Fitting an antibody to a fungal copper chaperone

An arginine on one helix of the cytochrome c oxidase copper chaperone from Basidiomycota is the landmark of this binding site. Around it lie small alanines, scattered hydrophobic side chains and several acids, all facing an antibody Fv.

The target sequence: MALTPAEASDPKKNPLNPEGLKPCCVCPETKKLRDECFLFNGSNADSSNGSTDACKDVLEAHKACMRSFGFPV

The starting antibody: VH: QVQLQQSGAELVRPGASVTLSCKASGYNFTYLLMHWVKQTPVHGLEWIGTIFPFVGNTAYNQKFKGKAILTAGKSSSTAYMELRSLTSEDSAVYYCTGEYDDINYWGQGTLVTVSA VL: DVVMTQTPLSLPVSLGDQASISCRSSQSLLLPDVPVRLHWYLQKPGQSPNLLIYKVSNRFSGVPDRFSGSGSGTDFTLKISRVEAEDLGVYFCSQLTLLPVTFGGGTKLEIK

Co-folded model of the target and the binder:
Amino acid sequence: MALTPAEASDPKKNPLNPEGLKPCCVCPETKKLRDECFLFNGSNADSSNGSTDACKDVLEAHKACMRSFGFPV
Amino acid sequence: QVQLQQSGAELVRPGASVTLSCKASGYNFTYLLMHWVKQTPVHGLEWIGTIFPFVGNTAYNQKFKGKAILTAGKSSSTAYMELRSLTSEDSAVYYCTGEYDDINYWGQGTLVTVSA
Amino acid sequence: DVVMTQTPLSLPVSLGDQASISCRSSQSLLLPDVPVRLHWYLQKPGQSPNLLIYKVSNRFSGVPDRFSGSGSGTDFTLKISRVEAEDLGVYFCSQLTLLPVTFGGGTKLEIK
């Protein structure tokens, strides 16, 4: 059964997220790195293009963090 | 470009513990999603667990919970796995593998032999 | 847990033959907006698994174009168009889309 973000937030469905943290909140440290990278690399950076080369490594780090909590990203 | 170098072979007695290491280079270690994998002829490849070193979050295969403890030394760029209460069933080759950009890079493996 | 079933277990070939190896997952690996992280590896004697194909069909750097991957959902295939001696060994599939990470049981490619 594929896990949606809502299902991955449910500790009964996702044992890797026993605290039931939501996507907005499960990885605050890497989210901060991502957000700071976008701010530093351009005041006009479009969030829909969050895979820019300048921020690729912090985007990958955020994805890795989410995966460690069982989120399918 | 990610390179993973694992510690050398271990010969240990039943009941002891052993700690294996996996040193990363060629990329920021704290951003790697690091997995540990056991290989035996009987069970093939089995995922033990994962650690994300930047935060220190770990996830374990339920089969290995209590057997394996994953840690990371950020300053040394090294992931560690402690195997506890060793039995002959723990004799295996153990790999670390690091995930970046949906590519998995593997260490060379560490042979653990548990013998009376 | 997603069970990965590989067939055949042993695949005897002559050099120059085409080889085809199947990997089937017990549930679909296809999720909206999630890459299908189905990978293929070759493990030669005394070595760690070496990545051949990542995300179903992408050849890893340095992998000859005689290797190709295909599939979707639950059925995945690795093909070798012309087997060479350096291709002999055990092939594994793996999926990382859903934890726990799971592996196929392996396919030994060997000379007849």

Every structure and every effect on binding described here is computed, not measured. Antibody residues carry a VH or VL label, and numbering runs sequentially along each chain. Each step edits the template, the best design so far, and is compared with it.

At the start, that arginine, target R67, forms salt bridges with VH E99 and VH D102 and touches VH L33 and VL R37. The rings of VH Y31, VH F52 and VH F54 cover the neighbouring helical surface.

Step 1 combines VH L33R with VL L98I and comes out far behind in the prediction. VH L33 rests against target A64 and R67, while VL L98 only grazes target M1. The variant has no reliable modelled placement, so repulsion between the two arginines is only a guess.

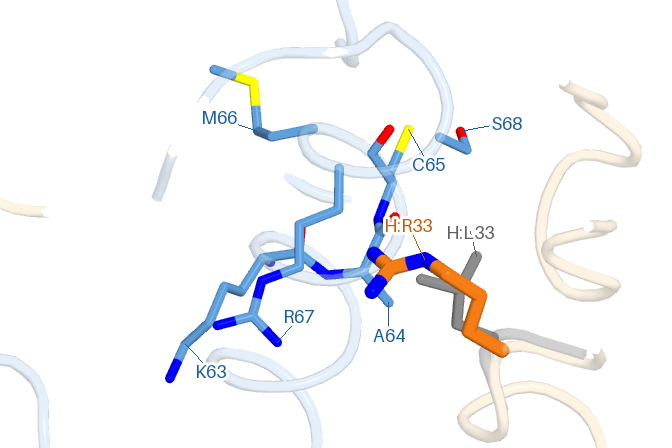
VH L33R overlaid on the template's pose near target A64, R67 and S68, with the old side chain gray, the new one orange and target residues blue. In every panel, a dashed line is a polar contact in that particular model; the discussion ignores those that don't recur across predictions.

In step 2, VH L33G and VH Y100E are predicted to diminish binding sharply. Glycine removes the leucine side chain, and glutamate replaces a tyrosine that hydrogen bonds to target D57 and leans on target E60. Another acid there seems unfavorable, but the new contacts are uncertain.

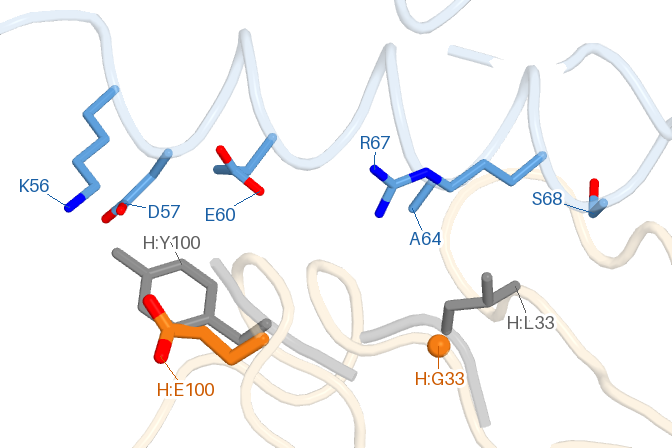
VH L33G and VH Y100E overlaid on the template's pose near target D57, E60, A64 and R67.

Step 3, VH L33V with VH F54R, falls far behind in the prediction. It shortens the leucine and puts a charge where a ring lies against target E29, T30 and L33. No dependable complex emerges, and either edit could be responsible.

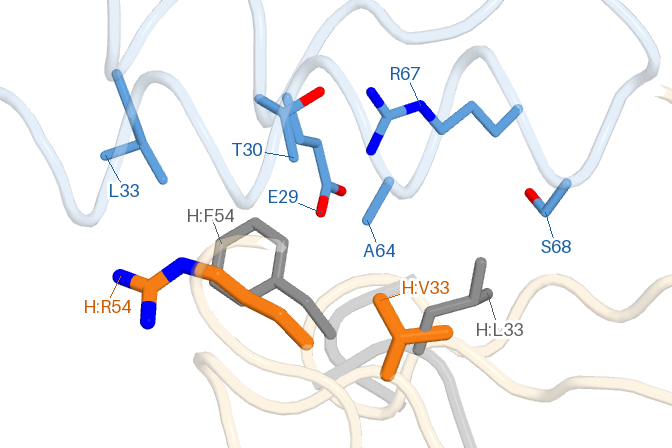
VH F54R and VH L33V with target E29, T30, L33, A64 and R67.

Step 4 pairs VH L33F with VH D101V and is predicted to diminish binding greatly. Valine cannot keep the aspartate's salt bridge to target K56, and phenylalanine may fit poorly against target A64. Without a trustworthy pose, both ideas remain inferences.

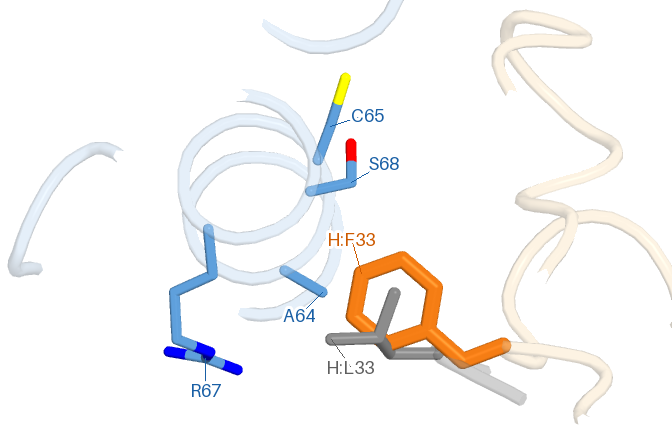
VH L33F beside target A64, C65, R67 and S68.

VH N57S, VH D102E and VL L99F make up step 5, which lands far behind in the prediction. The original residues respectively hydrogen bond to target S68, pair with target R67 and touch target L16. The variant cannot be placed with confidence, leaving the cause open.

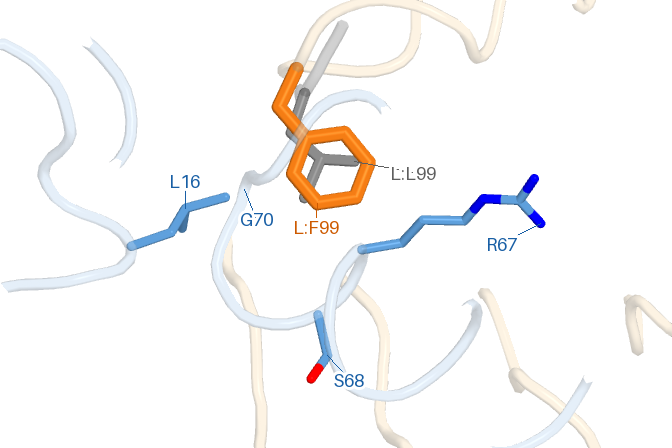
VL L99F beside target L16, R67, S68 and G70.

Step 6 brings VH Y31R, VH D101V and VL P35I, together predicted to diminish binding severely. The tyrosine spreads across target L33, D57, V58 and A61, whereas the proline merely brushes the target. Losing that aromatic cover may be costly, though no reliable structure confirms it.

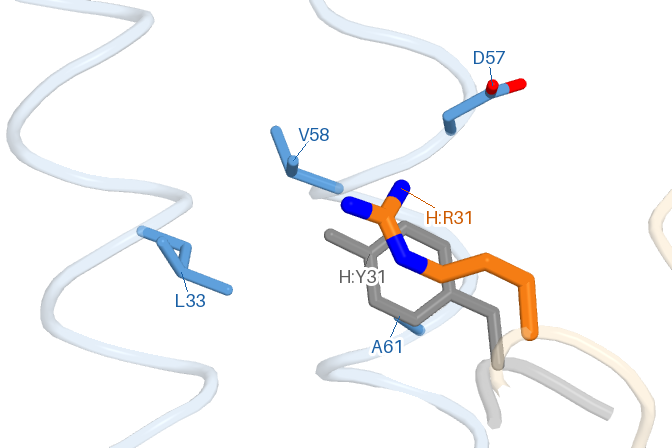
VH Y31R among target L33, D57, V58 and A61.

Step 7, VH D101S alone, is predicted to boost binding. The aspartate bridges to target K56 but also sits near the like charge of target E60. Serine gives up the bridge and rests against that glutamate, suggesting that relief from repulsion outweighs the lost ion pair. Although VL L99 also slips off target L16, this becomes the template.

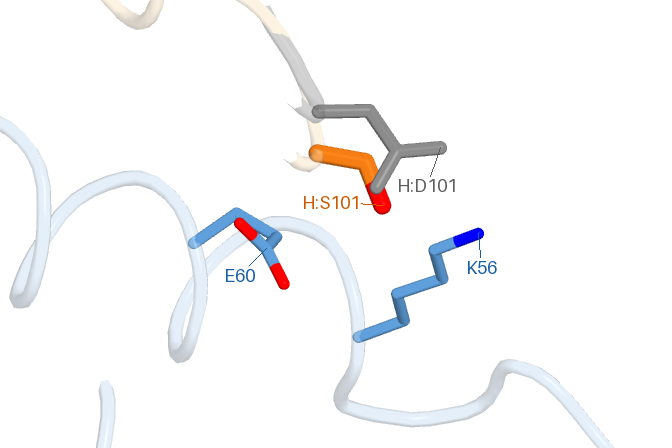
VH D101S with target K56 and E60.

Step 8 adds VH F54Y and VL L31S and comes out ahead in the prediction. The tyrosine stays against target E29 and L33 but leaves target T30. The serine trades packing on target P72 for a hydrogen bond to the backbone of target L3, and VL L99 regains target L16. Either hydroxyl may suit its partly polar surroundings, and both edits carry forward.

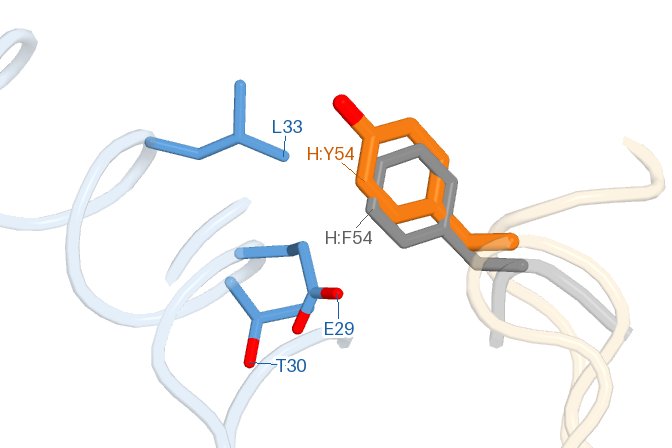
VH F54Y against target E29, T30 and L33.

With VH Y27F and VH F52Q, step 9 comes out behind in the prediction. Phenylalanine lacks the hydrogen bond that VH Y27 makes to target D57 in the template. Glutamine keeps target A64 and C65 but loses target T30 and A61, and VH Y31 loses some packing too. A flat ring probably covers these small residues better than a flexible amide.

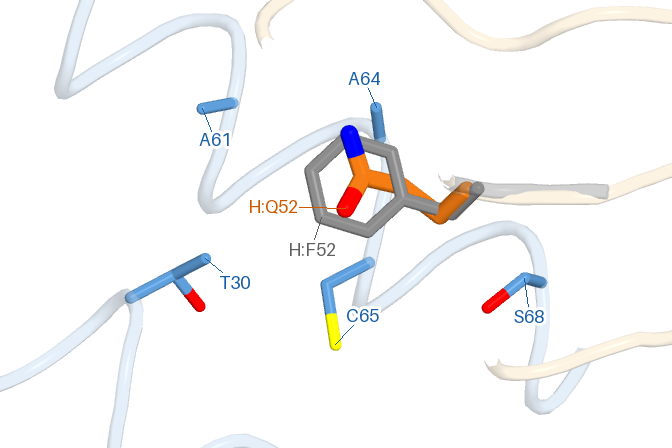
VH F52Q facing target T30, A61, A64 and C65.

Step 10 introduces VH V55I, VL L29W and VL L30D, a set predicted to boost binding. Isoleucine keeps the valine's contact with target E29 and also reaches target F69. The two VL leucines only skim target A2, and their replacements make no lasting contact. The added hydrophobic packing is a plausible cause, though it is not isolated, and all three edits enter the template.

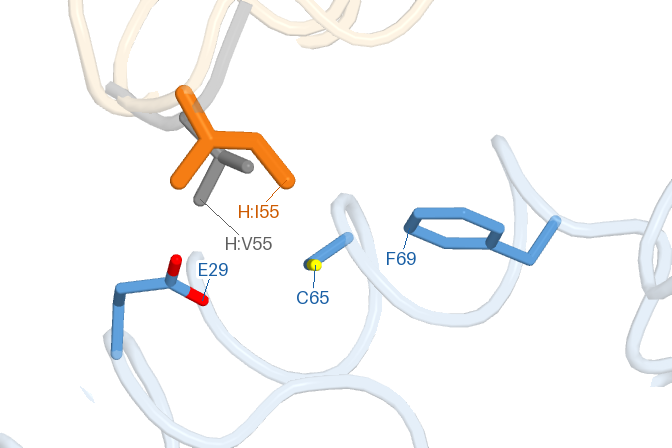
VH V55I with target E29, C65 and F69.

VH L33M, step 11, is predicted to diminish binding. Methionine retains target A64 and R67 and adds target S68, so the contacts do not explain the decline. Leucine's branched, less flexible shape may simply fit better.

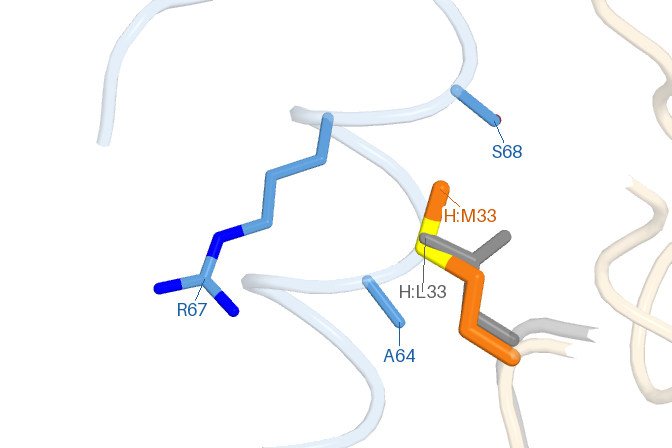
VH L33M next to target A64, R67 and S68.

Step 12 joins VH L33W to VL V34G and ends far behind in the prediction. Tryptophan may be too bulky for the leucine's place, while glycine removes a side chain lying on target T4 and P72. The modelled complex is too uncertain to distinguish these possibilities.

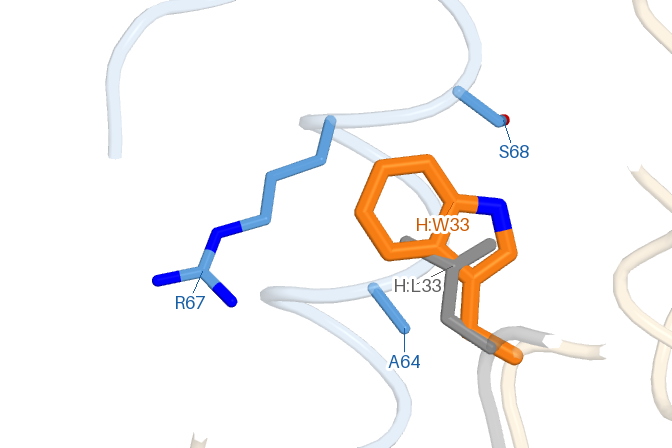
VH L33W near target A64, R67 and S68.

In step 13, VH Y27S, VH F52L and VH Y54L are predicted to diminish binding greatly. Serine loses target D57, VH L52 no longer reaches target T30 or A61, and VH L54 hardly meets the surface. VH Y31 and VH L33 lose contacts too, as though removing the three rings loosens the whole patch.

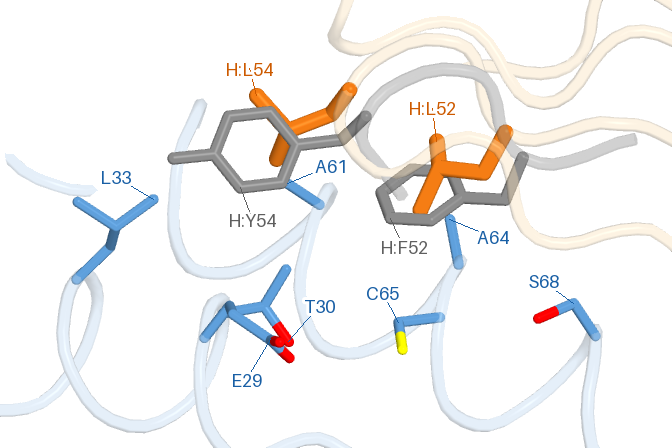
VH F52L and VH Y54L with target E29, T30, L33, A61, A64 and C65.

Step 14, VH D102E, comes out about level in the prediction. The longer acid keeps its salt bridge to target R67 and adds one to target K63, but it also approaches target E60. Attraction and repulsion may cancel, and the template keeps aspartate.

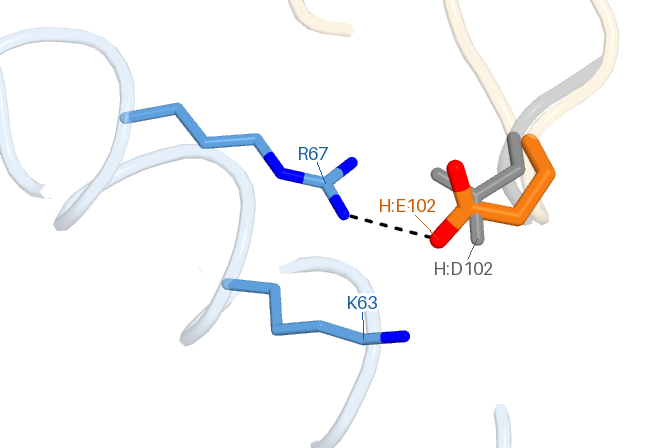
VH D102E with target K63 and R67.

VL L99A, step 15, is predicted to diminish binding sharply. The leucine meets target L16, a hydrophobic contact that alanine is probably too short to make. The variant has no reliable pose, and since step 7 tolerates losing that contact, the leucine may also support its own loop.

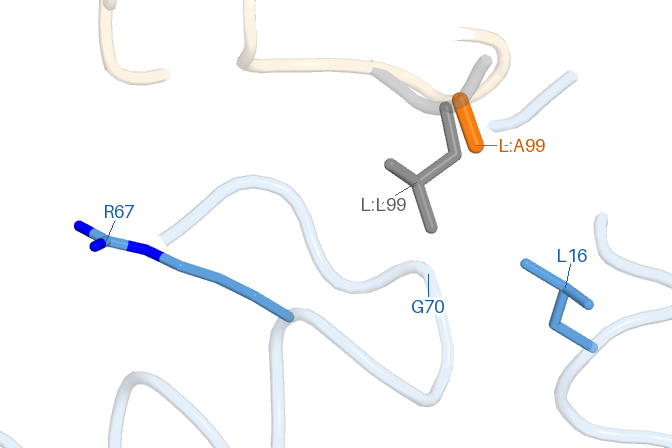
VL L99A overlaid on the template's pose near target L16, R67 and G70.

Step 16 makes the edit VL R37E and comes out far behind in the prediction. The arginine lies against target R67 despite their shared charge, and glutamate instead forms salt bridges with target K63 and R67. Elsewhere, however, VH Y54 loses its packing on target E29, VH S101 on target E60 and VL L98 on target L3. The new pairing may pull the wider interface out of register.

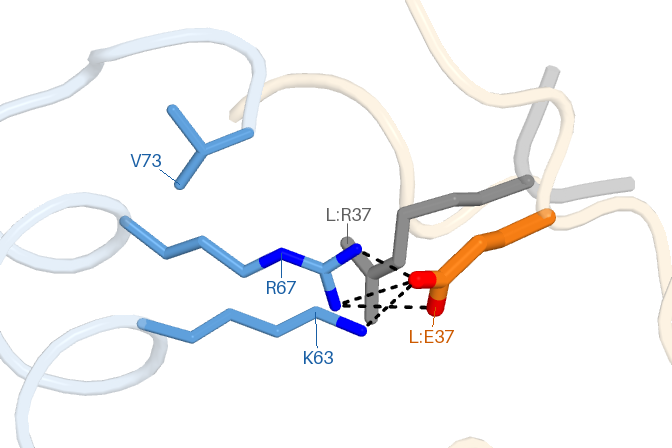
VL R37E beside target K63, R67 and V73.

Step 17, VH L33R on its own, is predicted to diminish binding severely. Arginine keeps target A64 and R67 and hydrogen bonds to target S68, but VH Y31 loses target L33 and V58, and VH F52 loses target T30. Accommodating the long, charged side chain appears to disturb the aromatic patch.

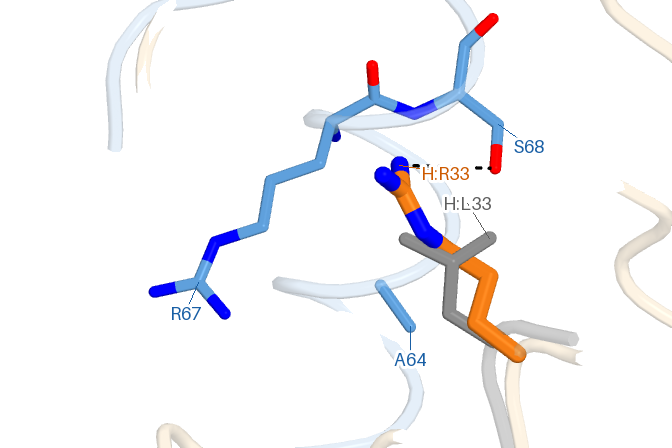
VH L33R against target A64, R67 and S68.

The best design is the template from step 10, far ahead of the start in the prediction and with a confidently modelled interface. It carries VH F54Y, V55I and D101S, plus VL L29W, L30D and L31S.

Its sequence: VH: QVQLQQSGAELVRPGASVTLSCKASGYNFTYLLMHWVKQTPVHGLEWIGTIFPYIGNTAYNQKFKGKAILTAGKSSSTAYMELRSLTSEDSAVYYCTGEYSDINYWGQGTLVTVSA VL: DVVMTQTPLSLPVSLGDQASISCRSSQSWDSPDVPVRLHWYLQKPGQSPNLLIYKVSNRFSGVPDRFSGSGSGTDFTLKISRVEAEDLGVYFCSQLTLLPVTFGGGTKLEIK

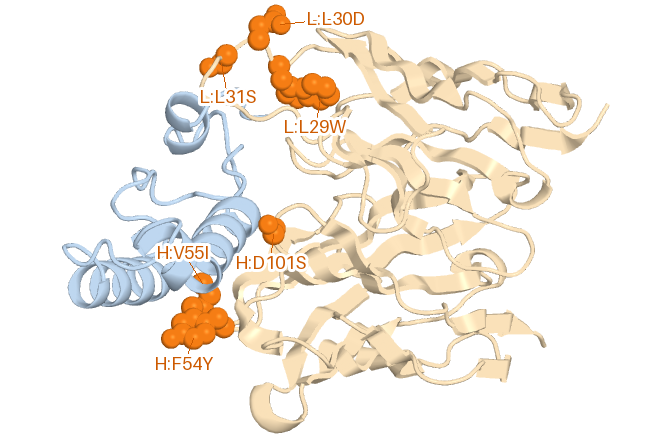
The whole final complex, with the target pale blue, the antibody pale orange and side chains that differ from the start as orange spheres.

Against this target, the predictions favor aromatic cover of the helices by VH Y31, VH F52 and VH Y54, with VH Y27 and VH Y100 hydrogen bonding to target D57. VH I55 and VH N57 meet target F69, and the asparagine also hydrogen bonds to target S68. Support for these choices comes from contacts and combined edits. Around target R67, the favored arrangement has acids at VH positions 99 and 102, and single edits support leucine at VH 33 and arginine at VL 37. They also favor leucine at VL 99 and a small, neutral serine at VH 101, beside target E60.

The predictions argue against stripping the rings, replacing those two leucines or crowding target E60 with negative charge. They also disfavor a new salt bridge or hydrogen bond when it costs packing elsewhere.